The target was CS7.4, a small protein of the cold-shock family from the bacterium Roseomonas. The site lay mostly across its beta strands, where aromatic side chains and a methionine were bordered by lysines and arginines.

Target sequence: MERLTGRVIWYQPAKSYGFIQADDGGPDVMVHVTALRAAGLEGLEKGQRLSFAVEDRGGRRGAVAIRVAEGGAER

The binder was a 126-residue nanobody, starting from this sequence: EVQLVESGGGLVQPGGSLRLSCAASGRAASADVLAWYRQAPGKGRELVAGIVGGDFIIYADSVKGRFTISRDNAKNTLYLQMNSLRPEDTAVYYCVAFFLEPDPDDPDWYSFTSYWGQGTLVTVSS

Computed backbone of the complex, before any changes:
Amino acid sequence: MERLTGRVIWYQPAKSYGFIQADDGGPDVMVHVTALRAAGLEGLEKGQRLSFAVEDRGGRRGAVAIRVAEGGAER
Amino acid sequence: EVQLVESGGGLVQPGGSLRLSCAASGRAASADVLAWYRQAPGKGRELVAGIVGGDFIIYADSVKGRFTISRDNAKNTLYLQMNSLRPEDTAVYYCVAFFLEPDPDDPDWYSFTSYWGQGTLVTVSS
Repeated sequence: MERLTGRVIWYQPAKSYGFIQADDGGPDVMVHVTALRAAGLEGLEKGQRLSFAVEDRGGRRGAVAIRVAEGGAER
Repeated sequence: EVQLVESGGGLVQPGGSLRLSCAASGRAASADVLAWYRQAPGKGRELVAGIVGGDFIIYADSVKGRFTISRDNAKNTLYLQMNSLRPEDTAVYYCVAFFLEPDPDDPDWYSFTSYWGQGTLVTVSS
């Protein structure tokens, strides 16, 4: 399972999902609230730095095992 | 069936404007996210602008204040008005529809299924 770092492009709490821009320059990775809850998180903020694993199921990629980087976006 | 057809690309001088259109038909009209992505030569695809759930609008920092995304729901058409164009905006621009889908074998796991148009080339050159 691939593990990446990146920044939150957007997260919309009302929709329960968002996108992460991966630092490796690859495709944006979707994050859903279920993965956030599994990591003890309530939501994300634009620009927040994360580390995460990428699961690929049938060609679809989702972020799991999410951790917020200590120096991430805070404002 | 999902169909996305972009139009409106072309050659323009720096400082100029273009308006891109994307006709979204079939299931594409009900997408969870409609967006414009772009790919410059030798680079990856990057988000330009998006509409989430029909009412939440997102812009990449590099285009904020210059580009405007909009949608005509009656015509199922997504637009990108591009003003103050710069050479670094040169890219193939793609209309993209994202559908939120759970894994049928694991309902706690979600991802997007994405559908991409063929792209329209925008060249900004003096």

Every complex was modelled and every outcome predicted from those models, so nothing here was measured. Each round compared one nanobody substitution with the parent, the best design up to that point. Residues are numbered sequentially along each chain, not by an antibody scheme.

## Round 1: Asp103Pro

Aspartate 103 to proline replaced a CDR3 residue that formed a salt bridge with the target's Arg57. Predicted affinity decreased, and the parent stayed. Proline only grazed target Arg57 and Arg60, so losing the charge pair was the likely cost.

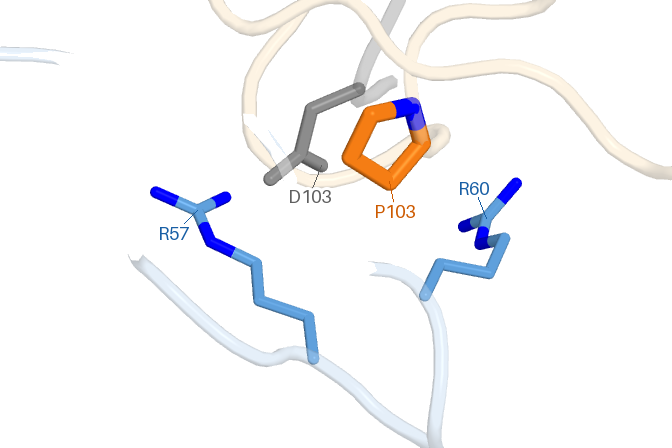
Asp103Pro is shown with the old side chain in gray, the new one in orange, and target Arg57 and Arg60 in blue. The close-ups each come from a single predicted structure, whose polar contacts are dashed; a bond that most other predictions lack is treated as absent in the text.

## Round 2: Leu100Ile

Leucine 100 to isoleucine reshaped a CDR3 side chain resting on the target's Tyr17 and His32. Predicted affinity increased, making this the new parent. Ile100 kept target Tyr17 and traded His32 for Met30, while the binder's Trp109 and Phe112 adjusted their contacts. Branching nearer the backbone may have suited this hydrophobic patch.

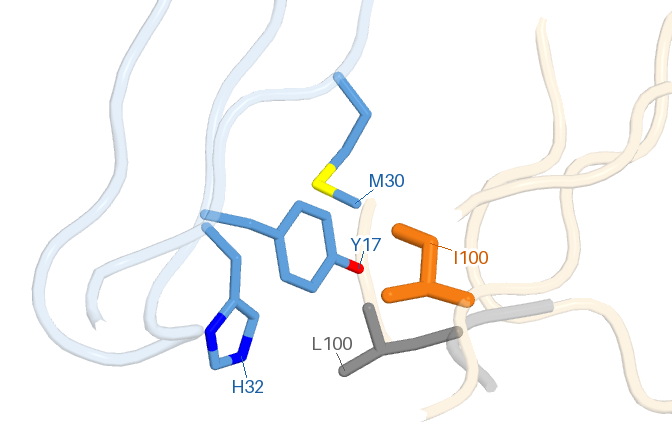
Leu100Ile appears beside target Tyr17, Met30 and His32.

## Round 3: Ile100Phe

Isoleucine 100 to phenylalanine put a ring where the binder met target Tyr17 and Met30. Predicted affinity was much lower, so isoleucine remained. The ring kept both contacts and reached target Phe19, but the binder's Val52 lost touch with target Lys15. The extra bulk probably disturbed the surrounding fit.

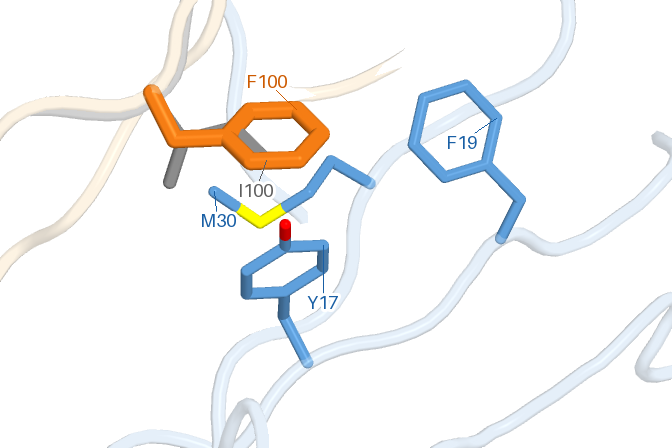
Target Tyr17, Phe19 and Met30 are drawn with Ile100Phe.

## Round 4: Asp103Gln

Aspartate 103 to glutamine exchanged the acid paired with target Arg57 for a longer, neutral amide. Predicted affinity decreased sharply, and the substitution was dropped. Glutamine lay against that arginine without a salt bridge, and the binder's Trp109 lost its hydrogen bond to target Glu55. Polarity apparently could not stand in for charge.

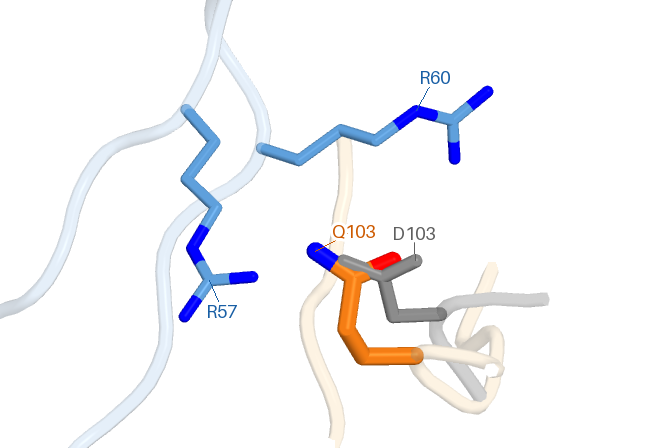
Asp103Gln is shown with target Arg57 and Arg60.

## Round 5: Asp103Tyr

Aspartate 103 to tyrosine gave the same partner of target Arg57 an aromatic side chain. The variant had lower predicted affinity and was set aside. Tyrosine leaned on target Arg57 and Arg60, but like proline and glutamine it lacked the negative charge that seemed to matter here.

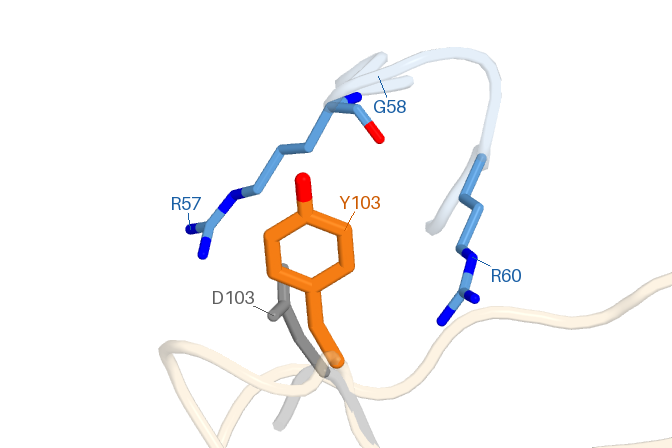
Asp103Tyr appears with target Arg57, Gly58 and Arg60.

## Round 6: Ile58Val

In CDR2, isoleucine 58 to valine shortened a side chain lying against the target's Trp10. Predicted affinity was essentially unchanged, and the parent was retained. Valine still reached the tryptophan, suggesting that the extra methyl group contributed little.

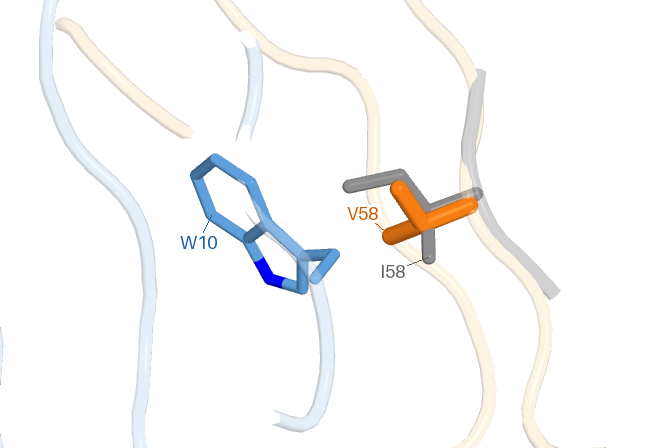
Ile58Val is drawn next to target Trp10.

## Round 7: Ser111Gly

Serine 111 to glycine removed a CDR3 side chain from a residue that touched and hydrogen-bonded to target Arg60. Predicted affinity was higher, and glycine was carried forward. It made only faint contact itself, but the binder's Asp103 now nestled against target Arg57, and its Thr113 against target Arg60. Glycine's small size and backbone freedom may have helped the loop settle.

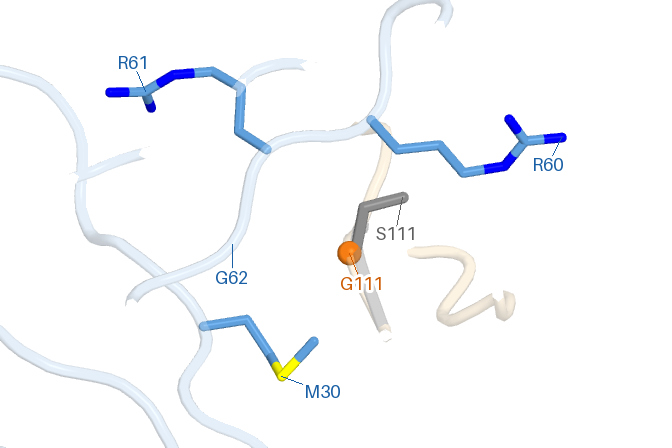
Target Met30, Arg60, Arg61 and Gly62 accompany Ser111Gly.

## Round 8: Phe112Ala

Phenylalanine 112 to alanine trimmed a CDR3 residue that contacted target Phe19, Val29, Met30 and Arg61. Predicted affinity increased, and this variant became the parent. Alanine kept the Met30 contact and a backbone-to-backbone hydrogen bond with Arg61. The binder's Ile100 now reached target Phe19, and its Phe56 reached target Ala14 and Lys15. Removing the ring plausibly let other parts of the nanobody sit closer.

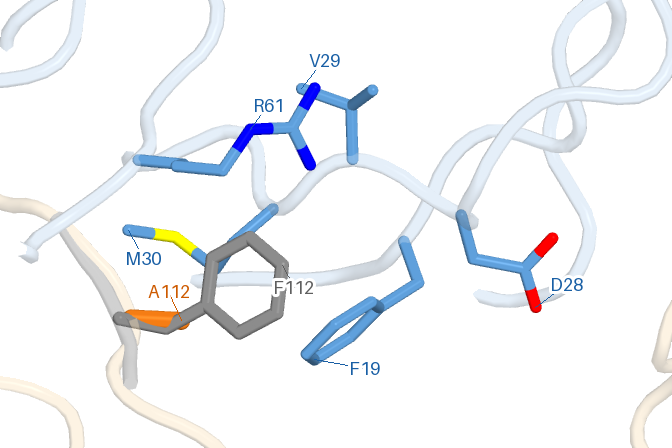
Phe112Ala is shown among target Phe19, Asp28, Val29, Met30 and Arg61.

## Round 9: Phe56Trp

Phenylalanine 56 to tryptophan enlarged the CDR2 ring covering target Gln12, Ala14 and Lys15. Predicted affinity held about level, so phenylalanine stayed. Tryptophan kept Gln12 but exchanged the other two for target Trp10, apparently an even trade.

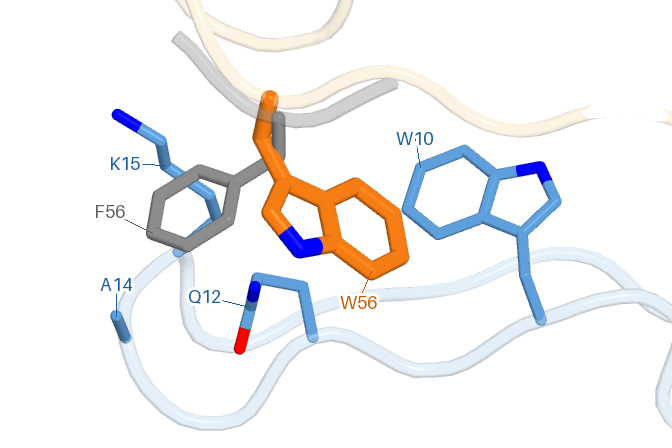
Phe56Trp appears with target Trp10, Gln12, Ala14 and Lys15.

## Round 10: Ala112Asp

Alanine 112 to aspartate added a charge where the binder touched target Met30 and bonded to the backbone of target Arg61. A large decrease in predicted affinity followed, and alanine was kept. The nanobody shifted on the target, leaving Asp112 without either contact and only brushing target Lys15 and Tyr17. Burying a carboxylate against a hydrophobic surface was probably too costly.

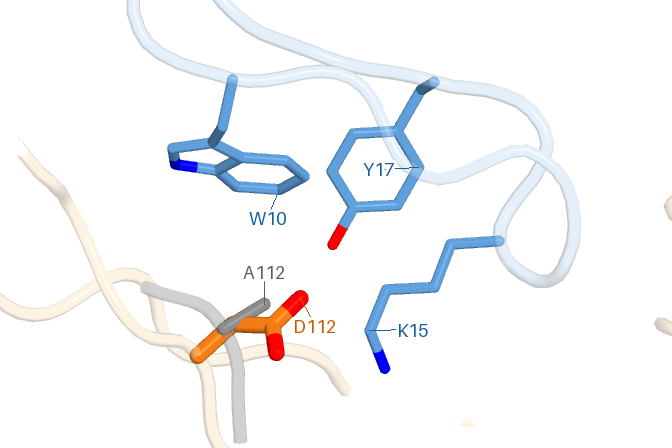
Ala112Asp is shown near target Trp10, Lys15 and Tyr17, with the old binder overlaid on the new pose.

## Round 11: Gly53Asp

Glycine 53 to aspartate placed an acid at a CDR2 position that just skimmed target Lys15. There was no clear change in predicted affinity, and the parent stood. Aspartate formed a salt bridge with the lysine, which the binder's Asp55 already engaged, so a second acid may have had little to add.

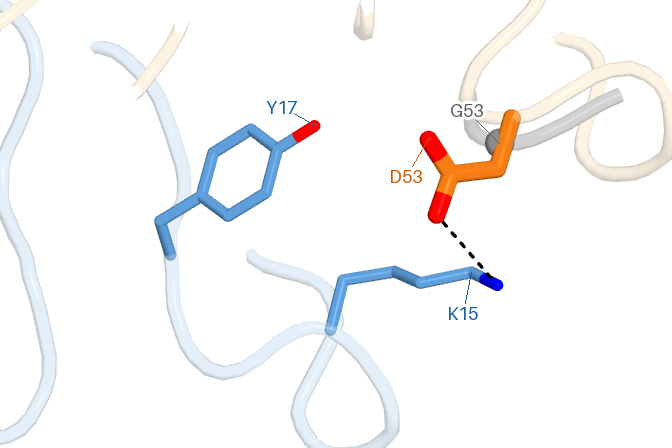
Gly53Asp is drawn beside target Lys15 and Tyr17.

## Round 12: Phe98Ile

Phenylalanine 98 to isoleucine replaced a CDR3 ring that sat against the target's Phe19. Predicted affinity stayed about the same, and the substitution was not adopted. Isoleucine maintained the contact, which suggested that an aromatic ring was not required.

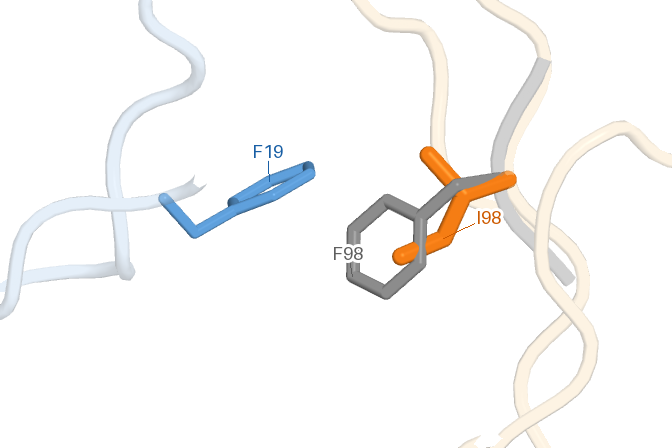
Phe98Ile is shown with target Phe19.

## Round 13: Phe98Val

Phenylalanine 98 to valine shrank that neighbour of target Phe19 further. Predicted affinity was similar to the parent's, and phenylalanine again remained. Valine scarcely reached the target's ring, so this contact probably contributed little.

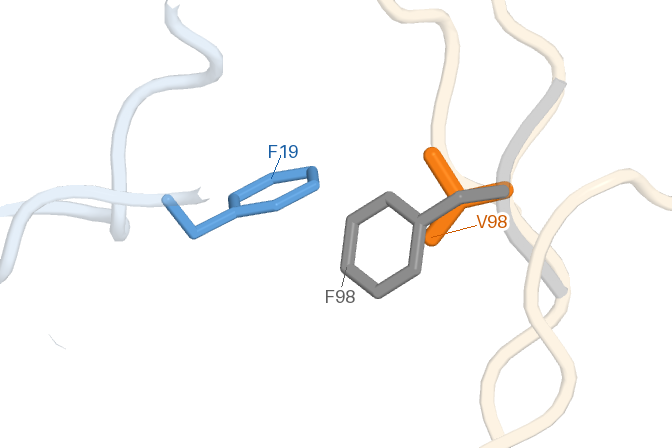
Target Phe19 is drawn alongside Phe98Val.

## Round 14: Gly111Asp

Glycine 111 to aspartate added a side chain where the binder lightly touched target Met30, Arg60, Arg61 and Gly62. Predicted affinity was lower, so glycine kept its place. Aspartate made a salt bridge with Arg60, but the binder's Phe56 lost contact with target Ala14 and Lys15. As with serine, a side chain here may have hindered the loop's fit.

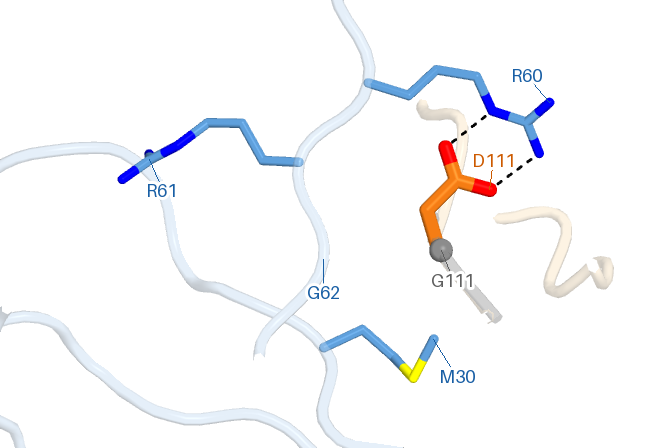
Gly111Asp appears among target Met30, Arg60, Arg61 and Gly62.

## Round 15: Ile58Met

Isoleucine 58 to methionine made the side chain on target Trp10 longer and more flexible. Predicted affinity hardly moved, leaving the parent in place. Methionine held the same contact, as valine had, consistent with a position tolerant of different hydrophobic shapes.

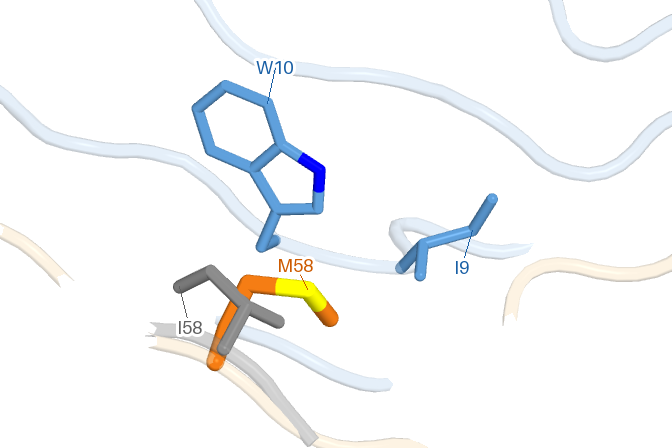
Ile58Met is shown beside target Ile9 and Trp10.

## Round 16: Trp109Tyr

Tryptophan 109 to tyrosine altered a CDR3 residue that lay against target Glu55, Arg57 and Arg60 and hydrogen-bonded to the glutamate. Predicted affinity was comparable, and tryptophan was retained. Tyrosine contacted target Glu55, Arg57 and Val64, with hydrogen bonds to the target backbone at Glu55, Arg60 and Gly62. Either ring seemed able to combine packing with hydrogen bonding.

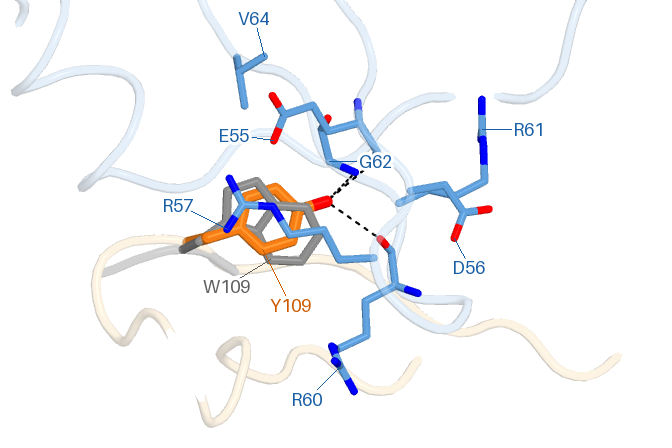
Trp109Tyr is drawn with target residues including Glu55, Arg57, Arg60, Gly62 and Val64.

## Round 17: Thr113Ile

Threonine 113 to isoleucine changed a CDR3 residue in marginal contact with target Gly59 and Arg60. Predicted affinity showed no real difference, and threonine stayed. Isoleucine rested more fully on Arg60, perhaps too near the edge of the interface to matter.

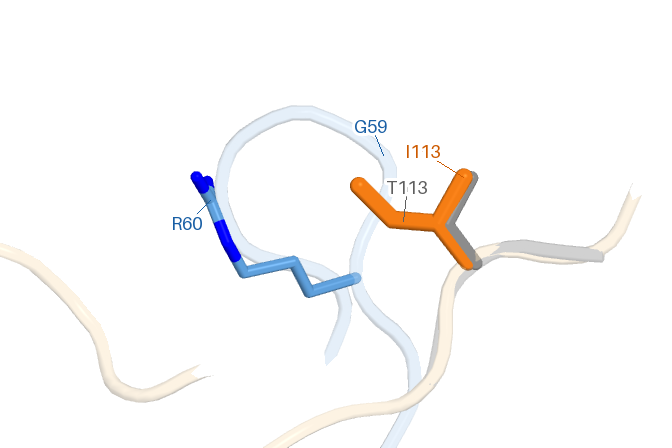
Thr113Ile appears next to target Gly59 and Arg60.

## What the predictions favored

The best design combined leucine 100 to isoleucine, serine 111 to glycine and phenylalanine 112 to alanine. Its predicted affinity was much higher than the starting design's, and its interface was modelled with confidence.

Final sequence: EVQLVESGGGLVQPGGSLRLSCAASGRAASADVLAWYRQAPGKGRELVAGIVGGDFIIYADSVKGRFTISRDNAKNTLYLQMNSLRPEDTAVYYCVAFFIEPDPDDPDWYGATSYWGQGTLVTVSS

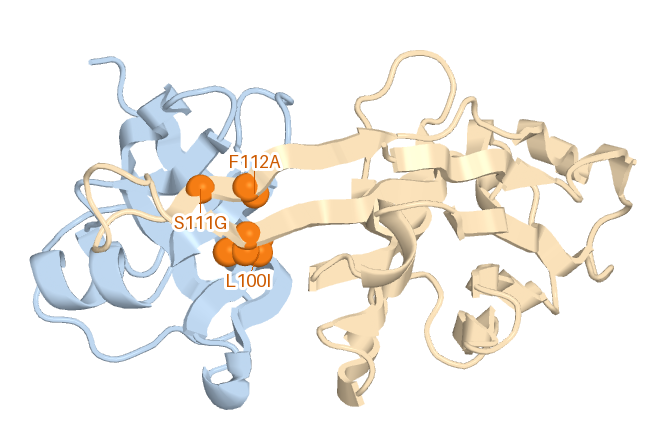
The whole final complex is shown with the target in pale blue, the binder in pale orange, and side chains that differ from the start as orange spheres.

Against this target, the predictions favored a CDR3 that covered the hydrophobic patch without crowding it. That meant isoleucine at binder position 100, on target Tyr17, Phe19 and Met30, with glycine at binder position 111 and a small, uncharged residue at 112. They also favored an acid at 103 to pair with target Arg57, while either tryptophan or tyrosine served at 109.

Around these, the binder's Val33 and Val52 covered target Trp10 and Tyr17. Its Asp55, Asp61, Glu101 and Asp106 paired with target Lys15, Lys46, Arg60 and Arg57, respectively, although none of these binder positions was varied. Binder positions 56, 58 and 98 tolerated the hydrophobic alternatives tried.

The predictions argued against phenylalanine at binder positions 100 and 112, aspartate at 111 and 112, and any loss of the charge at 103. An added contact or salt bridge was not enough to raise predicted affinity, and near target Met30 the models preferred compact, uncharged residues.